# Designing a minibinder for a site-specific integrase

The target is a site-specific integrase from Streptosporangiaceae.

Target sequence: MRGVRSPEVTAKIARHLQRFATWLADGLGHDRLSAVTPREVAAWRDHLAAAGNRGRDRRAAPMAAATVNNHLAHVSALFTWITAHAPDGLLRHGDPTKRVTLLPLAAP

Starting binder: MSEEEREEKLEIIKELLEDQRLLKRLYDYVKELKNEEEDEMDEETEEELKKILKLLEKRFKKIKKRNFKIIKKLLQ

The two are predicted to dock like this:
């Protein structure tokens, strides 16, 4: 797995994961990674699509569907990593990203 | 304190510690991603990743401190 992504992509992944952690605490009102449901991940997807670029800049364009889907993919990779590396990790709903539908991409 | 009340408190403590441990795993994952690319990383990108790790650590410390207060109160 070494050397397959650029440092810029790595930083992007880290930003997306930090946003997810903030959403758990501030958006959902809990900080329980073990209890995240597919419905809550879908709510995050929808939040990103509606307001994801507008935190500091209220005039920013809506987040593109492909960018929202990248956020979901990076969180899915986190849950895959947890499952593989955490023998005592107890995900109550399994990987909550597996049942979440991606946003349709705009036609070319 | 009733037996039912004791069981409820222990379950709350267990849930708090499980989430605390999983938040630590999020930090560890991001740190592992950074370490995998460290030799190829420019100074600006490295500083961004250090800043993100610091924010995650701060969140972990905040939650750990809050959980300690809750657990201490439950055990009194």

All structures and binding outcomes here are computer predictions, not measurements.

## The first helix and the target's hydrophobic surface

Is the candidate with L to M at position 22 and R to F at position 59 predicted to be the better binder?

Result: No, predicted worse. Binder L22, on the first helix, rests against target L33, S34 and I82, while binder R59, on the second, only grazes the target. The candidate cannot be placed reliably, so contacts offer no explanation.

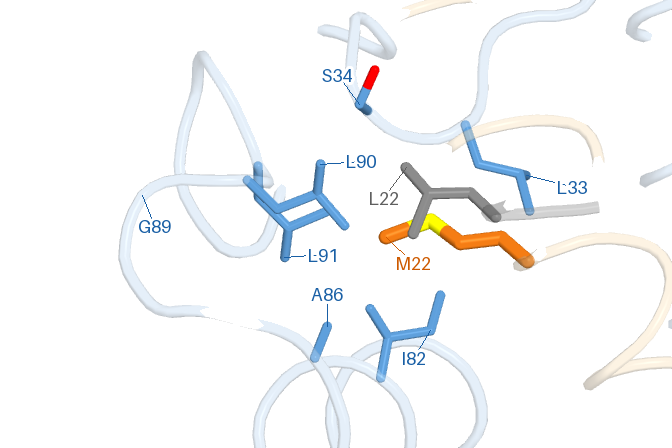
L to M at position 22 near target L33, S34 and I82, with the old side chain gray, the new one orange and target residues blue. In every panel, a dashed line is a polar contact in that particular model; the text counts only contacts that most of the models share.

If the binder carries L to F at position 33, does predicted binding get stronger?

Result: No, it weakens. Binder L33 touches target I13. An aromatic ring may be too bulky here, but there is no dependable model of the complex to confirm it.

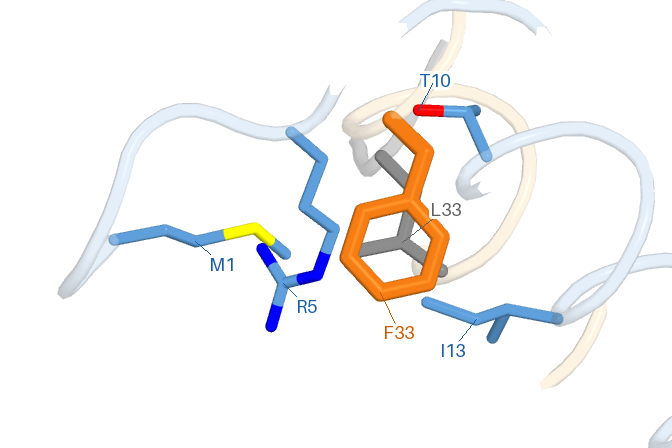
L to F at position 33, near target T10 and I13.

Is this binder improved by L to A at position 22?

Result: It appears so, by a large predicted margin, and this becomes the running best. Alanine keeps target L33 and S34 and trades I82 for L90. Binder E18 and D19 gain salt bridges to target R92, while binder E15 loses its bridges. A smaller side chain may let the helix settle more comfortably.

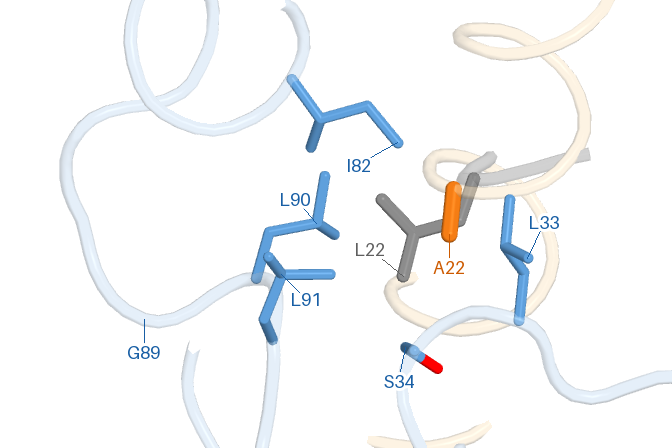
L to A at position 22, near target L33, S34, I82 and L90.

Is R to L at position 25 likely to strengthen binding?

Result: Yes, it is predicted to, and the edit is kept. Leucine retains arginine's contacts with target W81 and I82 and adds A86. These nonpolar neighbours probably prefer an uncharged, hydrophobic partner.

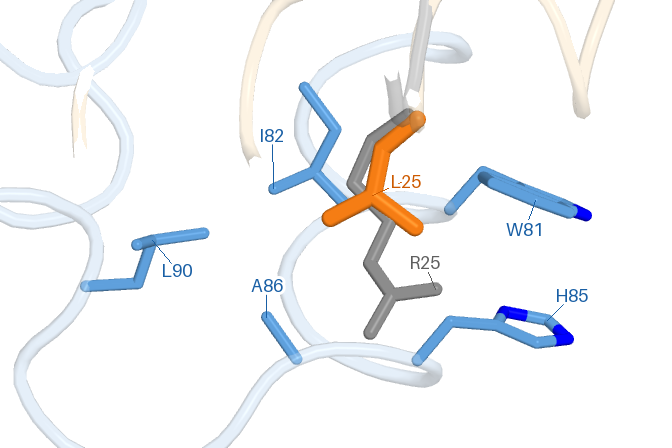
R to L at position 25, near target W81, I82 and A86.

## The flanks and the outer surface

Is the candidate with D to E at position 28 and R to E at position 66 predicted to beat the running best?

Result: No, predicted comparable, so neither edit stays. Binder position 28 loses touch with target W81, and position 66 swaps a salt bridge to target D31 for an encounter between like charges. The contacts do not explain why this is tolerated.

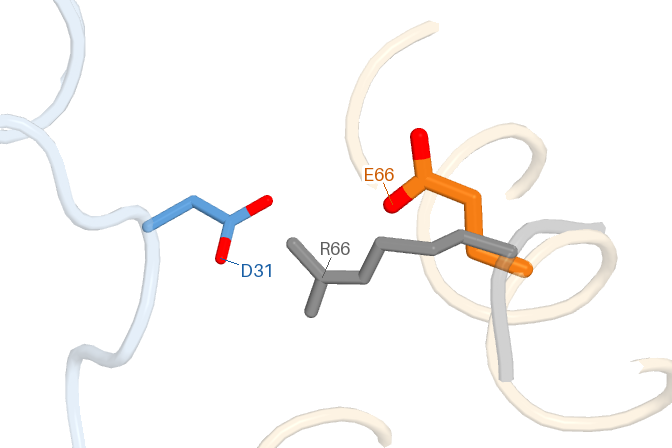
R to E at position 66, beside target D31.

With K to R at position 54, does modelled binding get stronger?

Result: No, it stays about the same. Both side chains are positive, and neither makes lasting contact with the target.

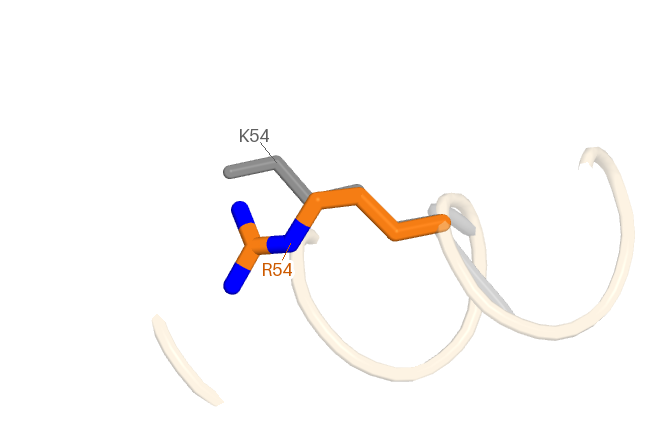
K to R at position 54, with no target residue close enough to draw.

Is the binder improved by R to N at position 21 together with R to W at position 59?

Result: It appears not; predicted binding worsens. The shorter asparagine keeps target L90 but loses P87. Tryptophan lies against target A21 and D31, giving up arginine's hydrogen bond to target T22. Either loss could be responsible.

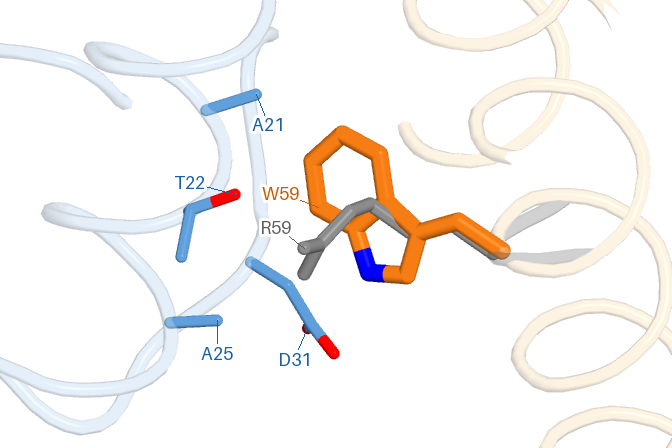
R to W at position 59, near target A21, T22 and D31.

## Along the first helix

Is E to M at position 37 likely to strengthen binding?

Result: No, it is predicted to be neutral. Methionine exchanges contact with target R5 for T10, while binder M41 leaves target P7. The gains and losses may cancel.

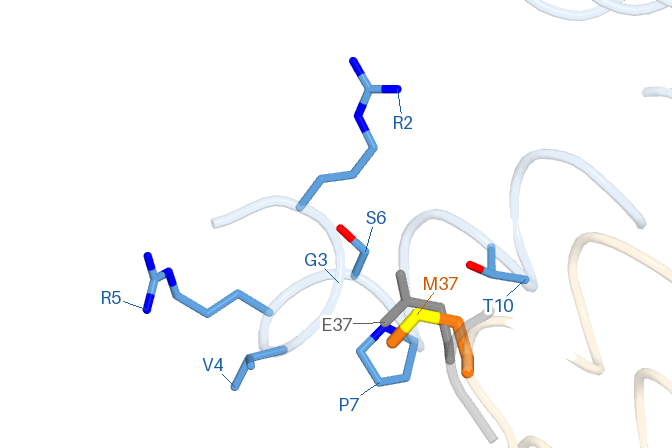
E to M at position 37, near target R5, S6, P7 and T10.

Is the candidate with L to F at position 25 and Y to I at position 29 predicted to bind better?

Result: No, predicted far worse. In the running best, binder L25 meets target W81, I82 and A86, and binder Y29 covers target L17, L78 and W81. The candidate has no trustworthy bound arrangement. Crowding by phenylalanine and loss of tyrosine's broad ring are both plausible causes.

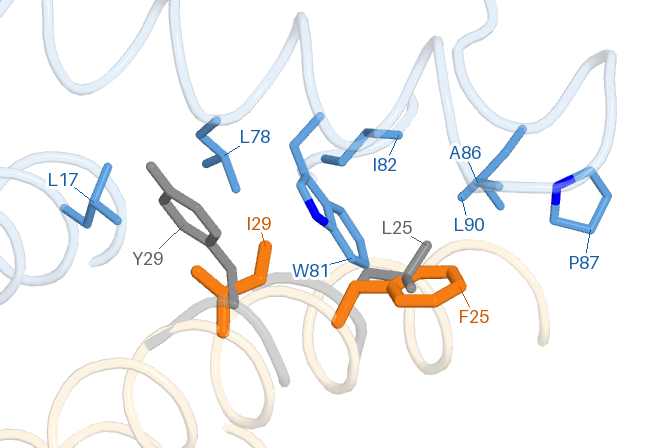
L to F at position 25 and Y to I at position 29, near target L17, L78, W81 and I82.

If the binder carries E to Q at position 15 and F to T at position 68, does predicted binding get stronger?

Result: Yes, it does, and both edits join the running best. Binder Q15 stays against target R92 and adds a backbone hydrogen bond with it. Position 68 has no persistent target contact before or after. Elsewhere, binder L23 reaches target L33. Glutamine is the more visible change at the interface, but the two edits' effects cannot be separated.

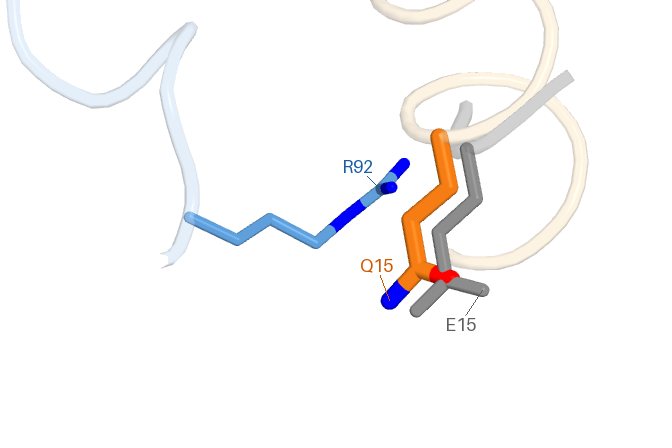
E to Q at position 15, beside target R92.

Is the binder improved by D to S at position 19 with R to V at position 59?

Result: It appears not; predicted binding worsens sharply. Serine still makes hydrogen bonds, to target D31 and S34, but loses aspartate's salt bridge to target R92. Valine gives up arginine's contacts with target A21 and T22. Each helix loses a polar link, and either may matter.

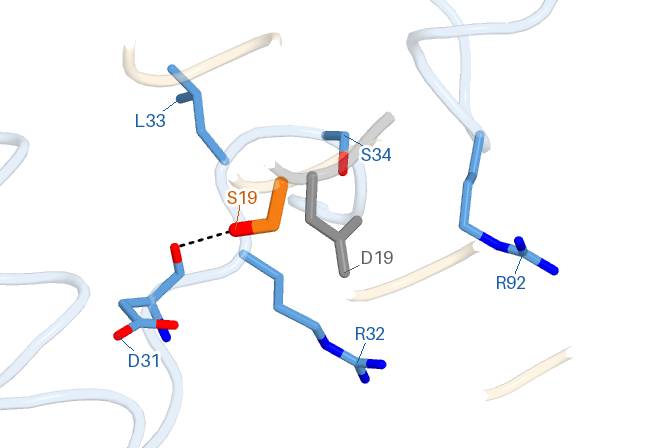
D to S at position 19, near target D31, R32, S34 and R92.

Is E to Q at position 18 expected to strengthen binding?

Result: No, it is probably neutral. Glutamine keeps the contact with target L90 and loses the salt bridge to target R92, which suggests that this particular bridge is dispensable.

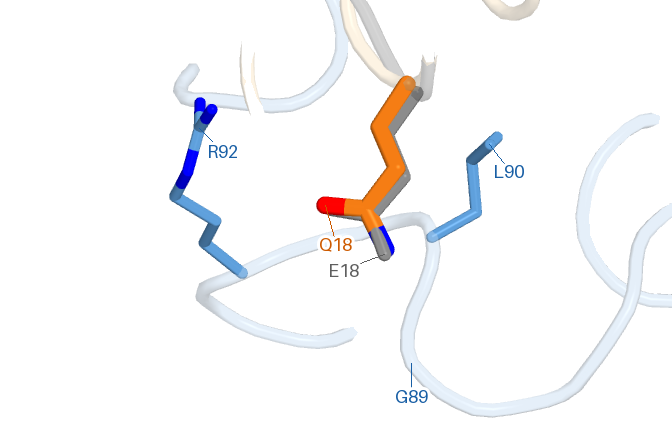
E to Q at position 18, near target G89, L90 and R92.

## The second helix and the rim

Is the candidate with L to K at position 49 predicted to be the better binder?

Result: No, predicted far worse. Binder L49 nestles against target T10 and A11, whereas lysine merely brushes T10. A charged side chain seems a poor substitute for leucine's nonpolar packing on these small residues.

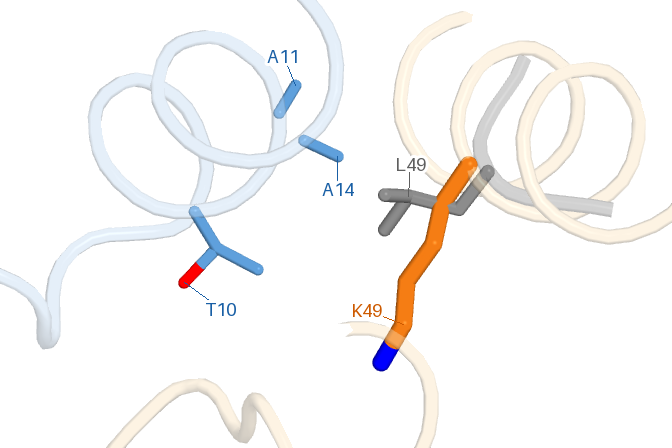
L to K at position 49, near target T10, A11 and A14.

With E to Q at position 18 and T to I at position 45, does computed binding get stronger?

Result: No, it stays about the same. Glutamine again loses the bridge to target R92. Isoleucine keeps target P7 and also reaches E8, with no evident net benefit.

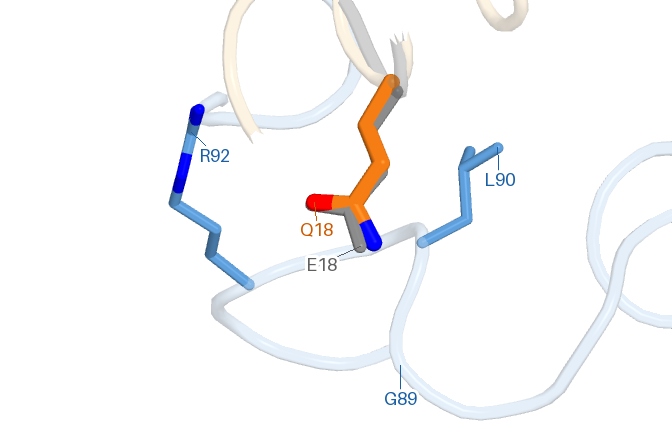
E to Q at position 18, shown with target L90 and R92.

Is the binder improved by E to Q at position 36 and L to T at position 56?

Result: It appears not; predicted binding worsens. Binder E36 forms a salt bridge with target R5 that neutral glutamine cannot keep. Position 56 only skims target Q18 either way. The lost bridge may be the cause, though threonine is also a poorer helix former than leucine.

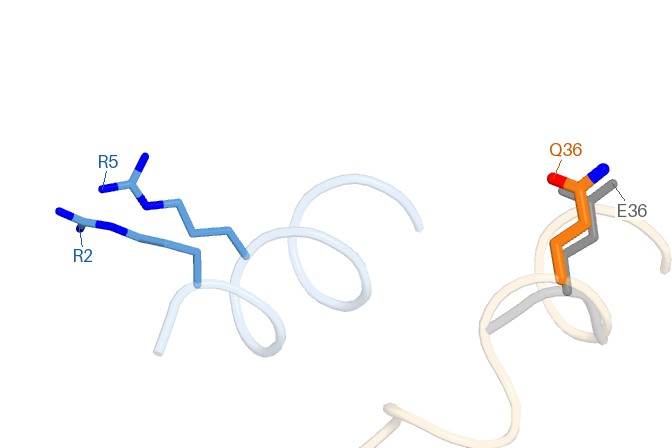
E to Q at position 36, near target R2 and R5.

Is R to M at position 21 likely to strengthen binding?

Result: No, the prediction is neutral. Methionine touches target P87 and L90 just as arginine does, suggesting that reach matters more here than charge.

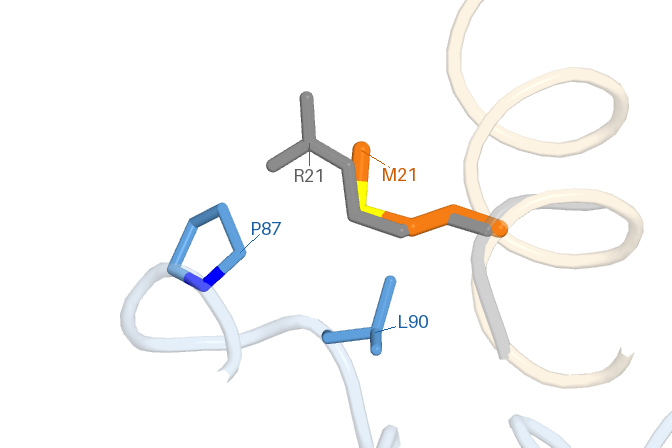
R to M at position 21, near target P87 and L90.

Is the candidate with only T to I at position 45 predicted to beat the running best?

Result: No, predicted comparable. Isoleucine again adds target E8 to the contact with P7, so touching more of the target does not necessarily help.

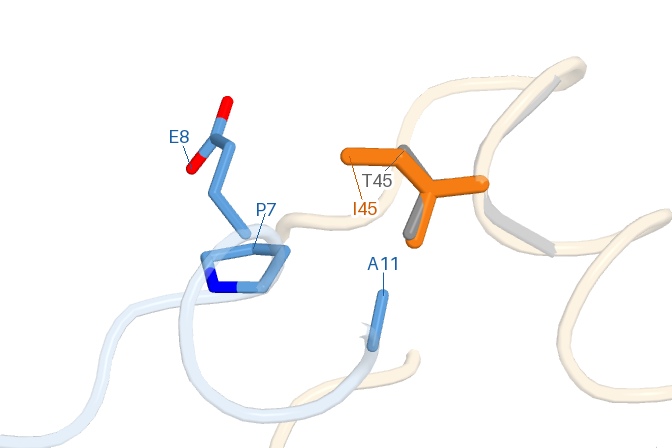
T to I at position 45, near target P7, E8 and A11.

## The whole interface

The overall best carries L to A at position 22, R to L at position 25, E to Q at position 15 and F to T at position 68. It is predicted to bind far better than the start, with a confidently modelled interface.

Final binder: MSEEEREEKLEIIKQLLEDQRALKLLYDYVKELKNEEEDEMDEETEEELKKILKLLEKRFKKIKKRNTKIIKKLLQ

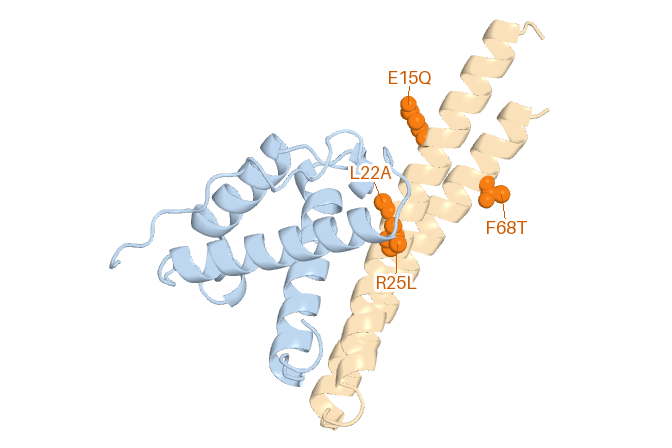
The final complex, with the target pale blue, the binder pale orange and side chains that differ from the start as orange spheres.

What does this target want? On the binder's first helix, the predictions favor a small alanine at 22 and a hydrophobic leucine at 25, with L26 and Y29 covering target L17 and L78. On the second, they favor nonpolar L49 against target T10 and A11. Around this core they favor binder Q15 and D19 by target R92, binder E36 by target R5 and binder R59 by target T22, although that evidence comes only from paired edits. Binder positions 18, 21, 37, 45 and 54 tolerate some substitution.

The predictions argue against lysine at binder position 49, phenylalanine at 33, bulk at 22, and phenylalanine at 25 combined with isoleucine at 29. They also counsel keeping R59: every candidate that replaces it fares worse, though always alongside another edit.